# Fitting a nanobody to purine nucleoside phosphoramidase

The patch of purine nucleoside phosphoramidase covered by this nanobody included the end of a short helix, a strand running into a cluster of acidic residues, and an arginine on a nearby loop. Every structure and outcome described here was predicted by computer, and none was measured in an experiment.

Target sequence: MSSVFTQIINGKLPADIVHEDDQCIVIKDIHPQAPVHLLVIPRKPLLSLAEADDSDAALLGHLMLVARRVANDAGIGHGFRLIANNGAAAGQTVDHLHFHILGGRRYGEANL

Starting nanobody: QVQLVESGGGLVQAGGSLRLSCAASGRSIKDYAMGWFRQAPGKEREIVGAIWRGGSSTYYADSVRGRVTISRDYAQNTVYLQMNSLKPEDTAVYYCAASKAALPREEFTPENFDYWGQGTQVTVSS

A model of the two together, with the target as the first chain:
């Protein structure tokens, strides 16, 4: 079934899209957990990082470089967390691969 | 609802250049993927190129790649199509279009764009 992210990509649901290209979009999280909270979302509807295979290496590399770019554009290039929650036990609530970018606050090792 | 108005078309000799403009009103162009399409007499409307939201990512059809550039000016709420090295086969009505969807390149087709301008004629003489 179509995820909420696929619906956003297809224009069926609104989102604040801050980046898009042929492989992905980046949106603002509607429930931000940091002063900057962005989601990097591939167009390919992989369910999770665990569902990727070796043929996805170029896509995943692209997503990492997009994350770097949008973090810089958001003014948090000097310090941000990039998080993939894989599976419900790790807090994944949407069955469509996405990476959280969090920044604009100080993080310590104990905040993991 | 965004309204789109093209301008800058005209008659040009082969090898020449034209810059088309697409002035938007009602909504900001930042909210859409913006595309340029063209339709030659007796042919289907086809993608020329598009610019995605949030950056400078662009797509160009093979028939025009290397000869056209899409840019935009958020302050003027305007999208441009710079066309260089024009050929007689570039003769067409050129349309500006906007899509609410976040389309990949293979979906840059007329049915996936929601808002359209009236078009501007480009005629390239040999």
């Amino acid at each position: 079934m179509s995820s909420v992210f696929t619906q956003i990509i297809n224009g069926k649901l609104p989102a604040d899209i801050v980046h898009e290209d042929d492989q992905c979009i980046v949106i603002k999280d509607i429930h931000p957990q940091a002063p900057v909270h962005l989601l990097v979302i591939p167009r390919k509807p992989l369910l999770s990082l665990a569902e990727a295979d070796d043929s996805d290496a170029a896509l995943l590399g692209h997503l990492m470089l997009v994350a770097r770019r949008v973090a810089n554009d958001a003014g948090i290039g000097h310090g941000f967390r990039l998080i993939a929650n894989n599976g419900a036990a790790a807090g994944q609530t949407v069955d469509h691969l996405h990476f959280h970018i969090l920044g604009g606050r100080r993080y310590g090792e104990a905040n993991l | 609802q965004v309204q789109l108005v093209e301008s800058g078309g005209g008659l040009v000799q082969a090898g020449g250049s034209l810059r088309l403009s697409c002035a938007a009103s009602g909504r900001s162009i930042k909210d859409y993927a913006m595309g340029w399409f063209r339709q030659a007499p007796g042919k289907e409307r086809e993608i020329v190129g598009a610019i995605w939201r949030g950056g400078s990512s662009t797509y160009y059809a093979d028939s025009v790649r290397g000869r056209v550039t899409i840019s935009r000016d958020y302050a003027q709420n305007t999208v441009y199509l710079q066309m260089n090295s024009l050929k007689p086969e570039d003769t067409a009505v050129y349309y500006c279009a906007a899509s609410k969807a976040a389309l990949p390149r293979e979906e840059f087709t007329p049915e996936n764009f929601d808002y359209w301008g009236q078009g501007t004629q480009v005629t390239v003489s040999s």

Residues are numbered sequentially along each chain, without an antibody numbering scheme. In the starting binder's CDR2 loop, W52 lay across the target's acidic E20, D21 and D22, R53 formed a salt bridge and backbone hydrogen bonds with E20, and S57 rested on D21. The binder's CDR3 loop reached target I9 and N10 in the helix, as well as R43 and D22.

Each mutant was compared with its parent, the best design up to that point.

## S57T, K100T, A102S and R105K

Together, S57T, K100T, A102S and R105K were predicted to strengthen binding. Binder S102 kept alanine's contacts with target I9 and R43, while its hydroxyl added hydrogen bonds to E20 and R43. Elsewhere, T57 only brushed target H19, E20 and D21, position 100 still grazed G11, and K105 stayed against D22 without arginine's salt bridge.

The new serine bonds are a plausible source of the gain, although no mutant isolated that change. All four changes were carried forward.

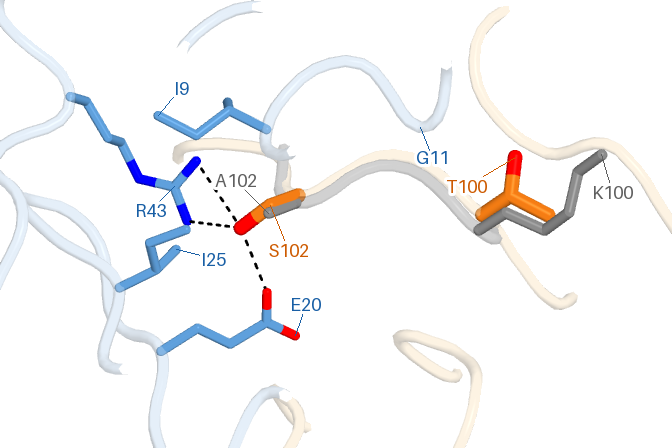
A102S and K100T near target I9, G11, E20 and R43, with old side chains in gray, new ones in orange and target residues in blue. Each close-up shows one of several predicted models, with close polar atoms joined by dashes; the text goes by what most predictions agree on, which may be fewer bonds.

## T100L and E106R

The mutant with T100L and E106R scored above its parent and replaced it. Binder E106 had held a negative charge near target D22, whereas R106 made no lasting contact. Leucine at 100 skimmed target G11, as threonine had. Relief of charge repulsion may explain the result, though a contribution from leucine cannot be excluded.

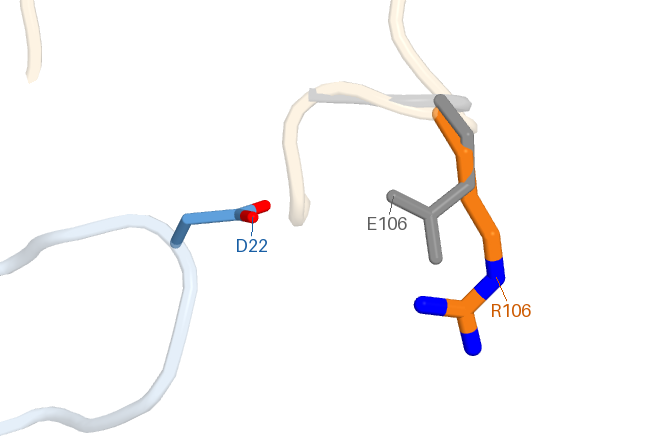
E106R beside target D22.

## S102Q and P104A

Combining S102Q with P104A gave a far poorer predicted binder, and the parent was kept. Binder S102 had hydrogen-bonded to target E20 and R43, with P104 resting against R43. The mutant could not be placed reliably on the target. Glutamine may be too long for the serine's niche, and losing proline may loosen the loop, but the two effects were not separated.

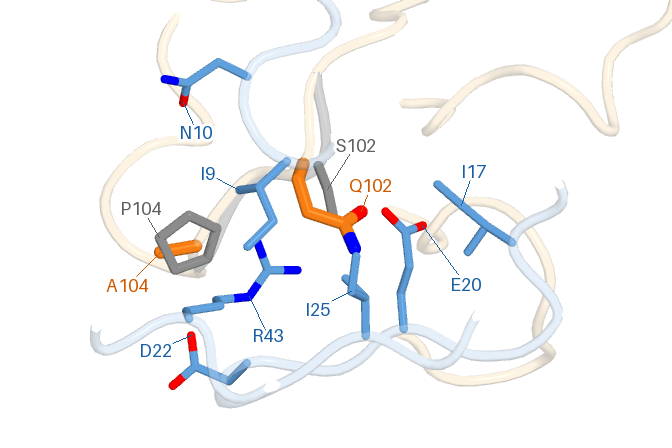
S102Q and P104A overlaid on the parent's pose, near target I9, E20 and R43.

## R106N

R106N left predicted binding essentially unchanged, so arginine stayed. Neither side chain held a steady contact with the target. A positive charge therefore seemed unnecessary here, which fits the idea that any earlier benefit at this position came from removing glutamate.

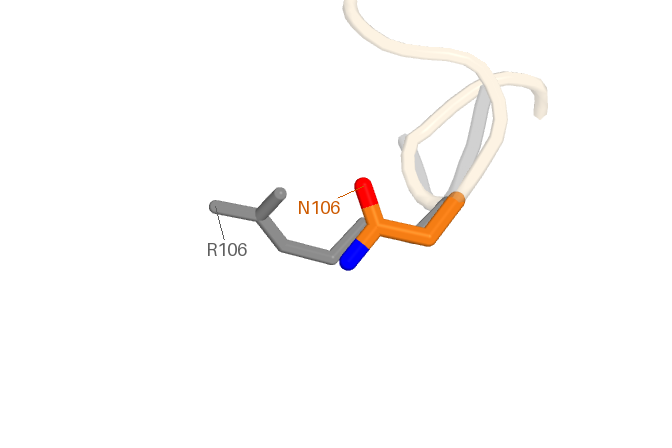
R106N, with no target residue close enough to be drawn.

## G54W and L103E

G54W and L103E were predicted to destabilize the complex greatly and were dropped. In the parent, G54 lay lightly against target I17, V18 and H19, and L103 just reached R43. No dependable binding arrangement emerged for the mutant. Tryptophan could crowd the target's strand, while glutamate would bring negative charge toward an already acidic patch.

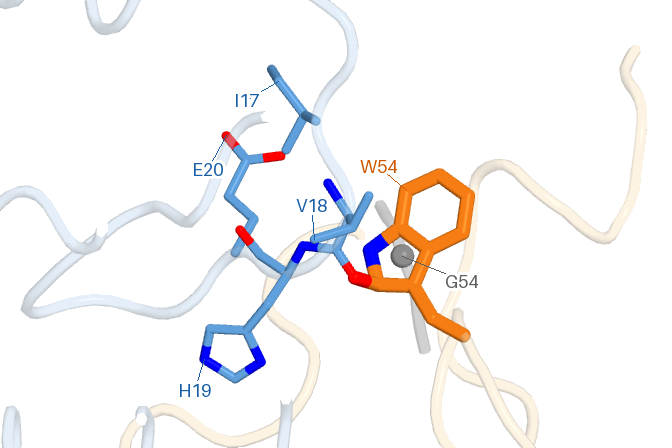
G54W alongside target I17, V18, H19 and E20.

## R53W

On its own, R53W scored far below the parent and was not kept. Binder R53 had leaned on target I17 and E20, holding E20 through both backbone hydrogen bonds and a salt bridge. With tryptophan, the binder's position became uncertain. A rigid, neutral ring cannot replace that charge pairing, and its bulk may also have disturbed the backbone bonds.

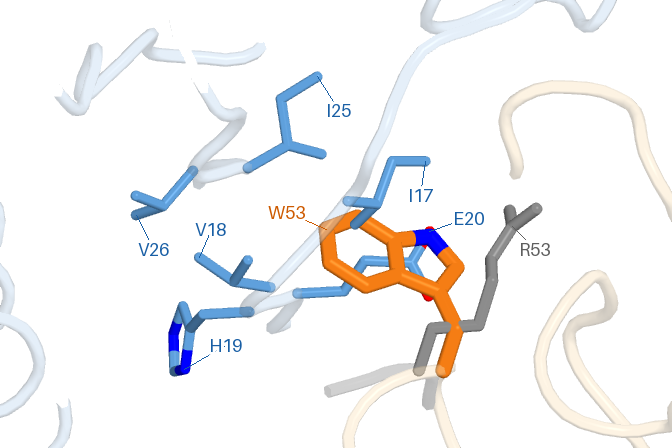
R53W superimposed on the parent's pose, near target I17, H19 and E20.

## S102I

S102I was expected to reduce affinity sharply, so serine remained. Binder S102 had nestled against target I9 while bonding to E20 and R43, but the isoleucine mutant had no trustworthy bound structure. Isoleucine lacks a hydroxyl and adds a branched hydrocarbon beside charged groups, suggesting a mismatch in size, polarity or both.

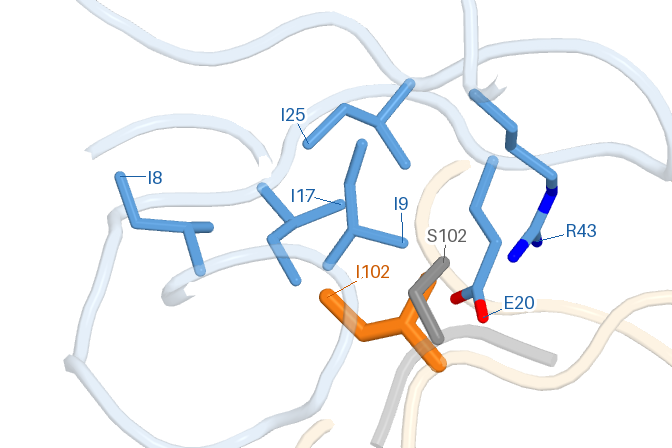
S102I among target I9, I17, E20, I25 and R43.

## W52Y and R53G

Pairing W52Y with R53G was predicted to weaken binding severely, and neither change was retained. Both altered the binder's hold on the acidic stretch, where W52 had covered target E20 through D22 and R53 had paired with E20. The mutant's placement was unresolved. Glycine cannot form a salt bridge and makes the backbone more flexible, while tyrosine offers a smaller packing surface.

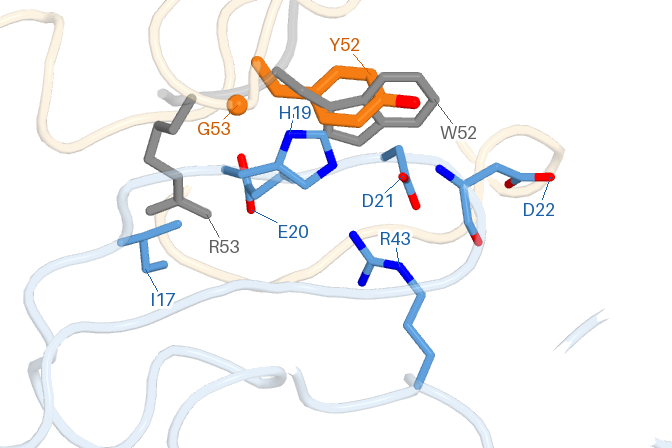
W52Y and R53G mapped onto the parent's pose, with target I17, E20, D21 and D22.

## W52Y and R53K

The W52Y and R53K mutant was a much poorer predicted binder, leaving the parent in place. Lysine preserved the positive charge that had faced target E20, yet no reliable complex was found. Arginine's broad, hydrogen-bonding tip may suit E20 better, but the accompanying tyrosine prevents a verdict on lysine itself.

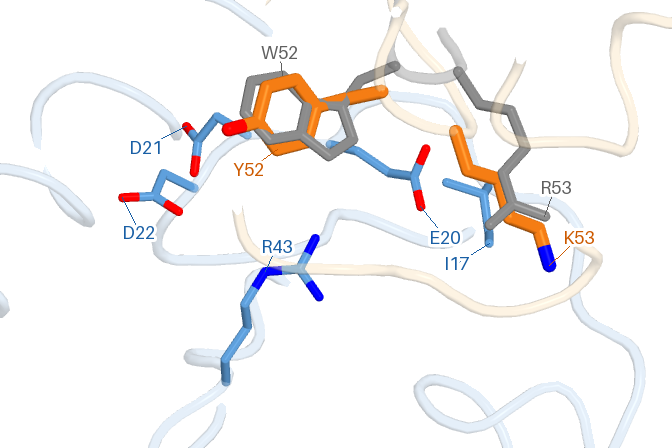
W52Y and R53K set in the parent's pose, near target E20, D21 and D22.

## R53N, G54I, L100Y and P104A

With R53N, G54I, L100Y and P104A, the design scored far below its parent and was discarded. The changes removed the charge paired with target E20 and the proline ring against R43. They also added bulk where the binder had only grazed the target, at I17 through H19 and at G11. Any of these could have hurt, and the modelled complex was too uncertain to tell which.

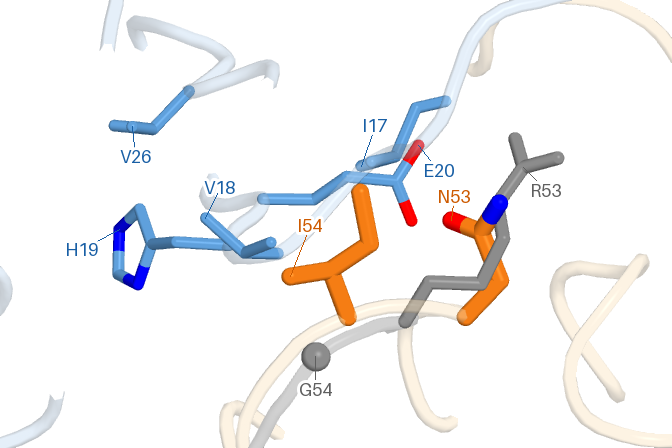
R53N and G54I overlaid on the parent's pose, beside target I17, V18, H19 and E20.

## L103Y

L103Y was predicted to destabilize the complex markedly, and leucine was kept. Binder L103 had made only glancing contact with target R43, yet the tyrosine mutant lacked a well-defined placement. That light contact does not explain so large a loss. One possibility is that leucine helps shape the loop around neighboring S102.

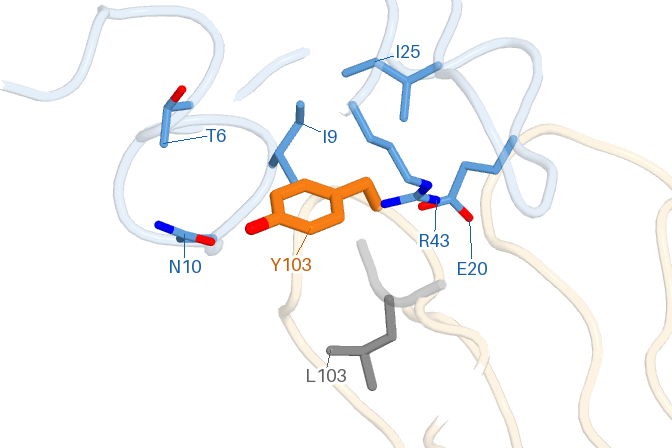
L103Y placed in the parent's pose, near target I9, N10 and R43.

## S99A

S99A produced a better predicted binder, which became the new parent. Neither serine nor alanine at this CDR3 position touched the target consistently, so direct contacts offer no explanation. The change may have favored the loop's bound shape.

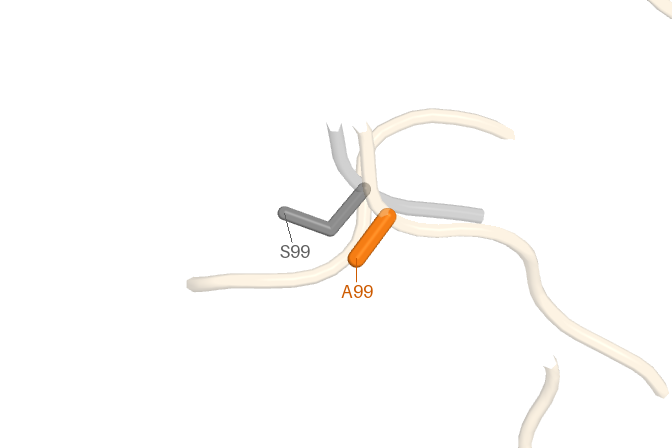
S99A, with no target residue near enough to show.

## A33F, G54S, L100K and K105E

As a group, A33F, G54S, L100K and K105E were expected to reduce affinity greatly and were not adopted. In CDR1, F33 lost alanine's faint contact with target E20. Binder S54 settled against H19 and hydrogen-bonded to the E20 backbone, while K100 brushed N10 and G11. Binder E105 kept the backbone bond to D22 but put a like charge beside it.

Unchanged binder residues shifted too. R53 lost its backbone-to-backbone bond with target E20 and bonded to the backbones of I8 and I9, and S56 gained a bond to H19. Repulsion and the disturbed backbone pairing may have outweighed these additions, a reminder that new hydrogen bonds need not mean a better interface.

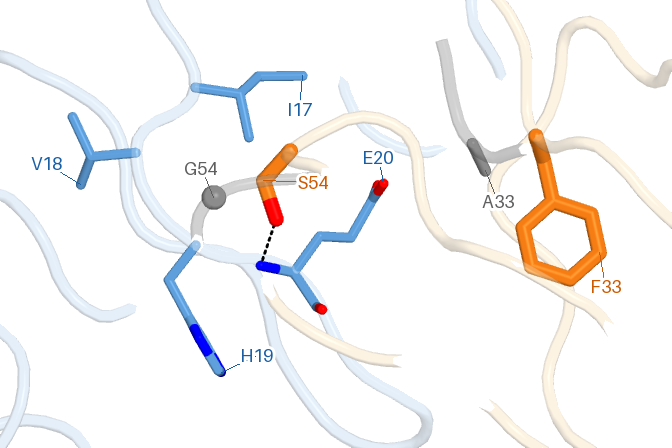
G54S and A33F with target I17, V18, H19 and E20.

## T57D and S102D

T57D with S102D scored far below the parent, which stayed in place. Binder T57 had rested against target D21, and S102 had bonded to E20. The mutant yielded no credible bound arrangement. Each change put an acid where it would face another acid, making repulsion a likely cause, though neither was tested alone.

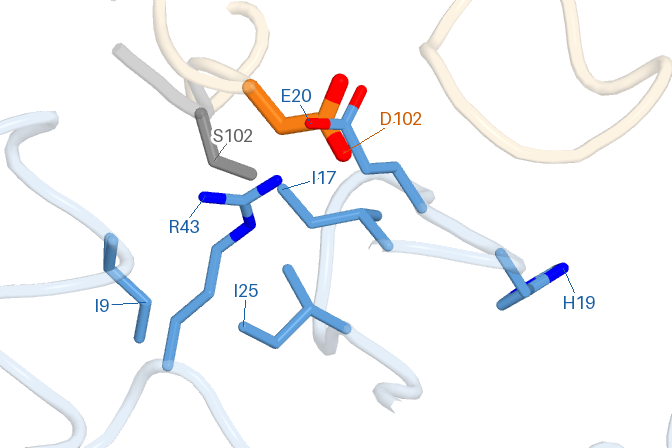
S102D superimposed on the parent's pose, near target I9, E20 and R43.

## L100N, A101P, S102L and P104F

Rewriting CDR3 with L100N, A101P, S102L and P104F was predicted to weaken binding drastically, and the mutant was set aside. In the parent, L100 skimmed target G11, A101 lay on N10, S102 linked I9, E20 and R43, and P104 met R43. The new loop's contacts could not be established. Relocating a proline may have reshaped the backbone, and leucine could not supply serine's side-chain bonds.

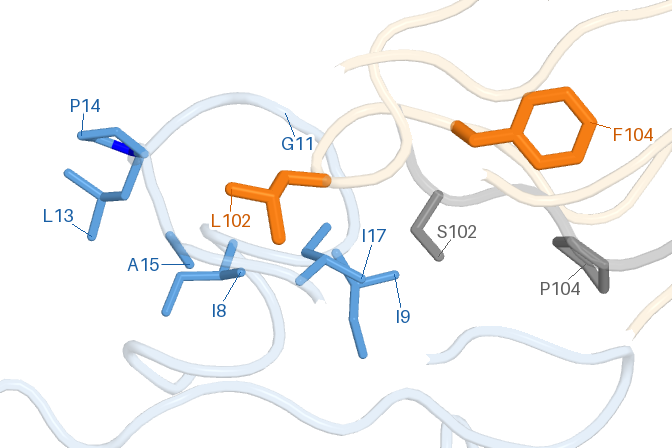
S102L and P104F shown in the parent's pose, near target I8, I9, G11 and I17.

## W52Y

W52Y alone made a far poorer predicted binder, so tryptophan was retained. Tyrosine still lay against target E20 and D21 but no longer covered D22, suggesting that the larger ring system was needed to span the acidic stretch. This change could also account for much of the loss in the earlier pairs with R53G and R53K.

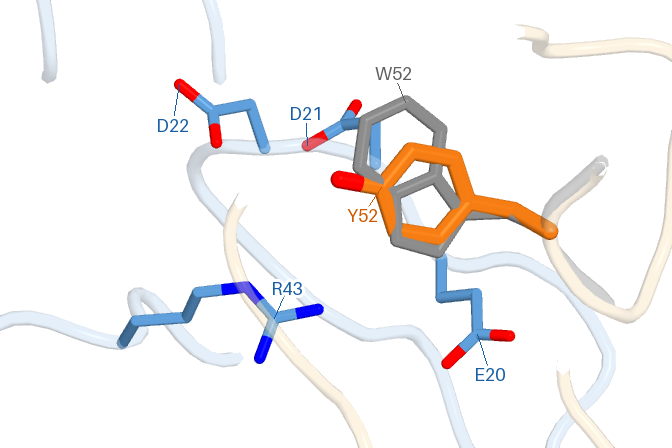
W52Y beside target E20, D21, D22 and R43.

## S102M

S102M was expected to reduce affinity steeply and was rejected. Serine's bonds to target I9, E20 and R43 gave way to a complex with no reliable geometry. Methionine is more flexible than isoleucine, but that did not appear to make up for its extra size and missing hydroxyl.

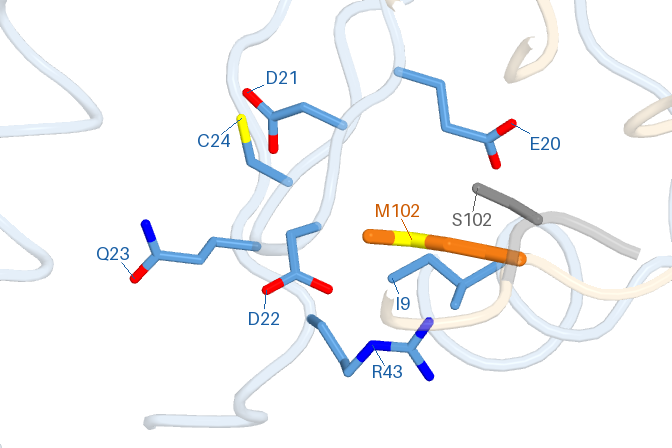
S102M near target I9, E20, D22 and R43.

## L103E

By itself, L103E was predicted to destabilize the complex substantially, and the parent stood. In this parent, L103 made a backbone hydrogen bond to target R43, whereas E103 had no persistent target contact. Neighboring S102 lost its packing and backbone bond with I9, along with its side-chain bond to R43.

Binder R53 gained a bond to the I9 backbone but came close to the like-charged R43, and S56 bonded to target H19. Together with L103Y, this suggests that leucine helps position its neighbors.

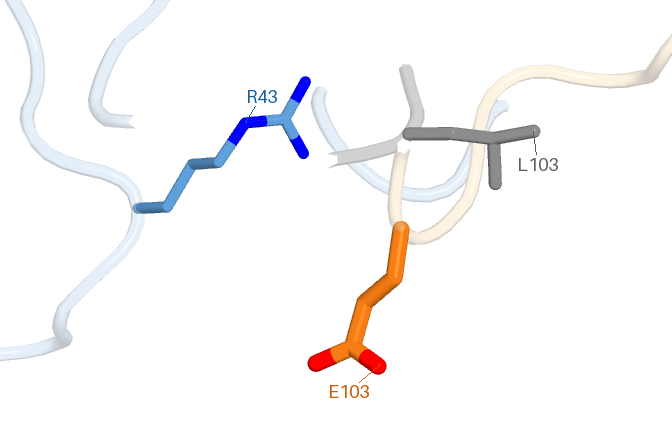
L103E with target R43.

## The resulting design

The best design overall was the parent established by S99A. It carried S57T, S99A, K100L, A102S, R105K and E106R, scored far above the starting nanobody, and had a confidently predicted interface.

Final sequence: QVQLVESGGGLVQAGGSLRLSCAASGRSIKDYAMGWFRQAPGKEREIVGAIWRGGSTTYYADSVRGRVTISRDYAQNTVYLQMNSLKPEDTAVYYCAAALASLPKREFTPENFDYWGQGTQVTVSS

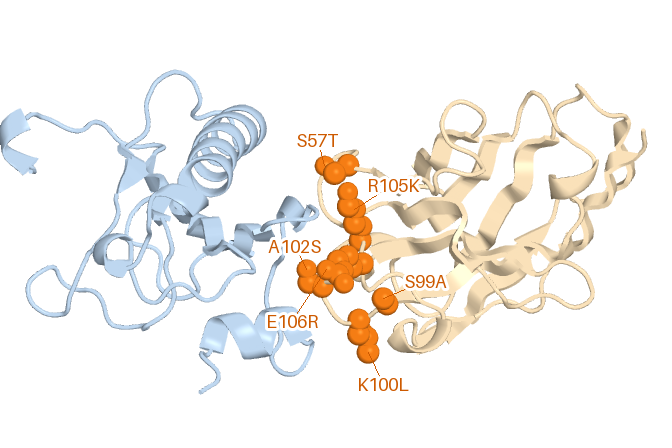
The whole final complex, with the target in pale blue, the binder in pale orange and side chains that differ from the start as orange spheres.

## What this target wants from a binder

In CDR2, the predictions favor tryptophan at 52 to span target E20 through D22, and arginine at 53 to pair with E20 through both charge and backbone. Binder T57 adds packing against D21. Glycine remains the cautious choice at 54, although its replacements were only tried alongside other changes.

In CDR3, they favor a small hydroxyl-bearing residue at 102, where serine sits against target I9 and bonds to E20 and R43. Around it, binder A101 meets N10, L103 and P104 lie by R43, and K105 contacts D22. Alanine is preferred to serine at 99 for reasons the contacts leave open, and arginine and asparagine serve about equally at 106.

The predictions argue against bulky side chains at 102, tyrosine at 52, tryptophan at 53, and glutamate or tyrosine at 103. Combined changes also suggest keeping acids away from binder positions 57, 102, 105 and 106, where they would face the target's own negative charges.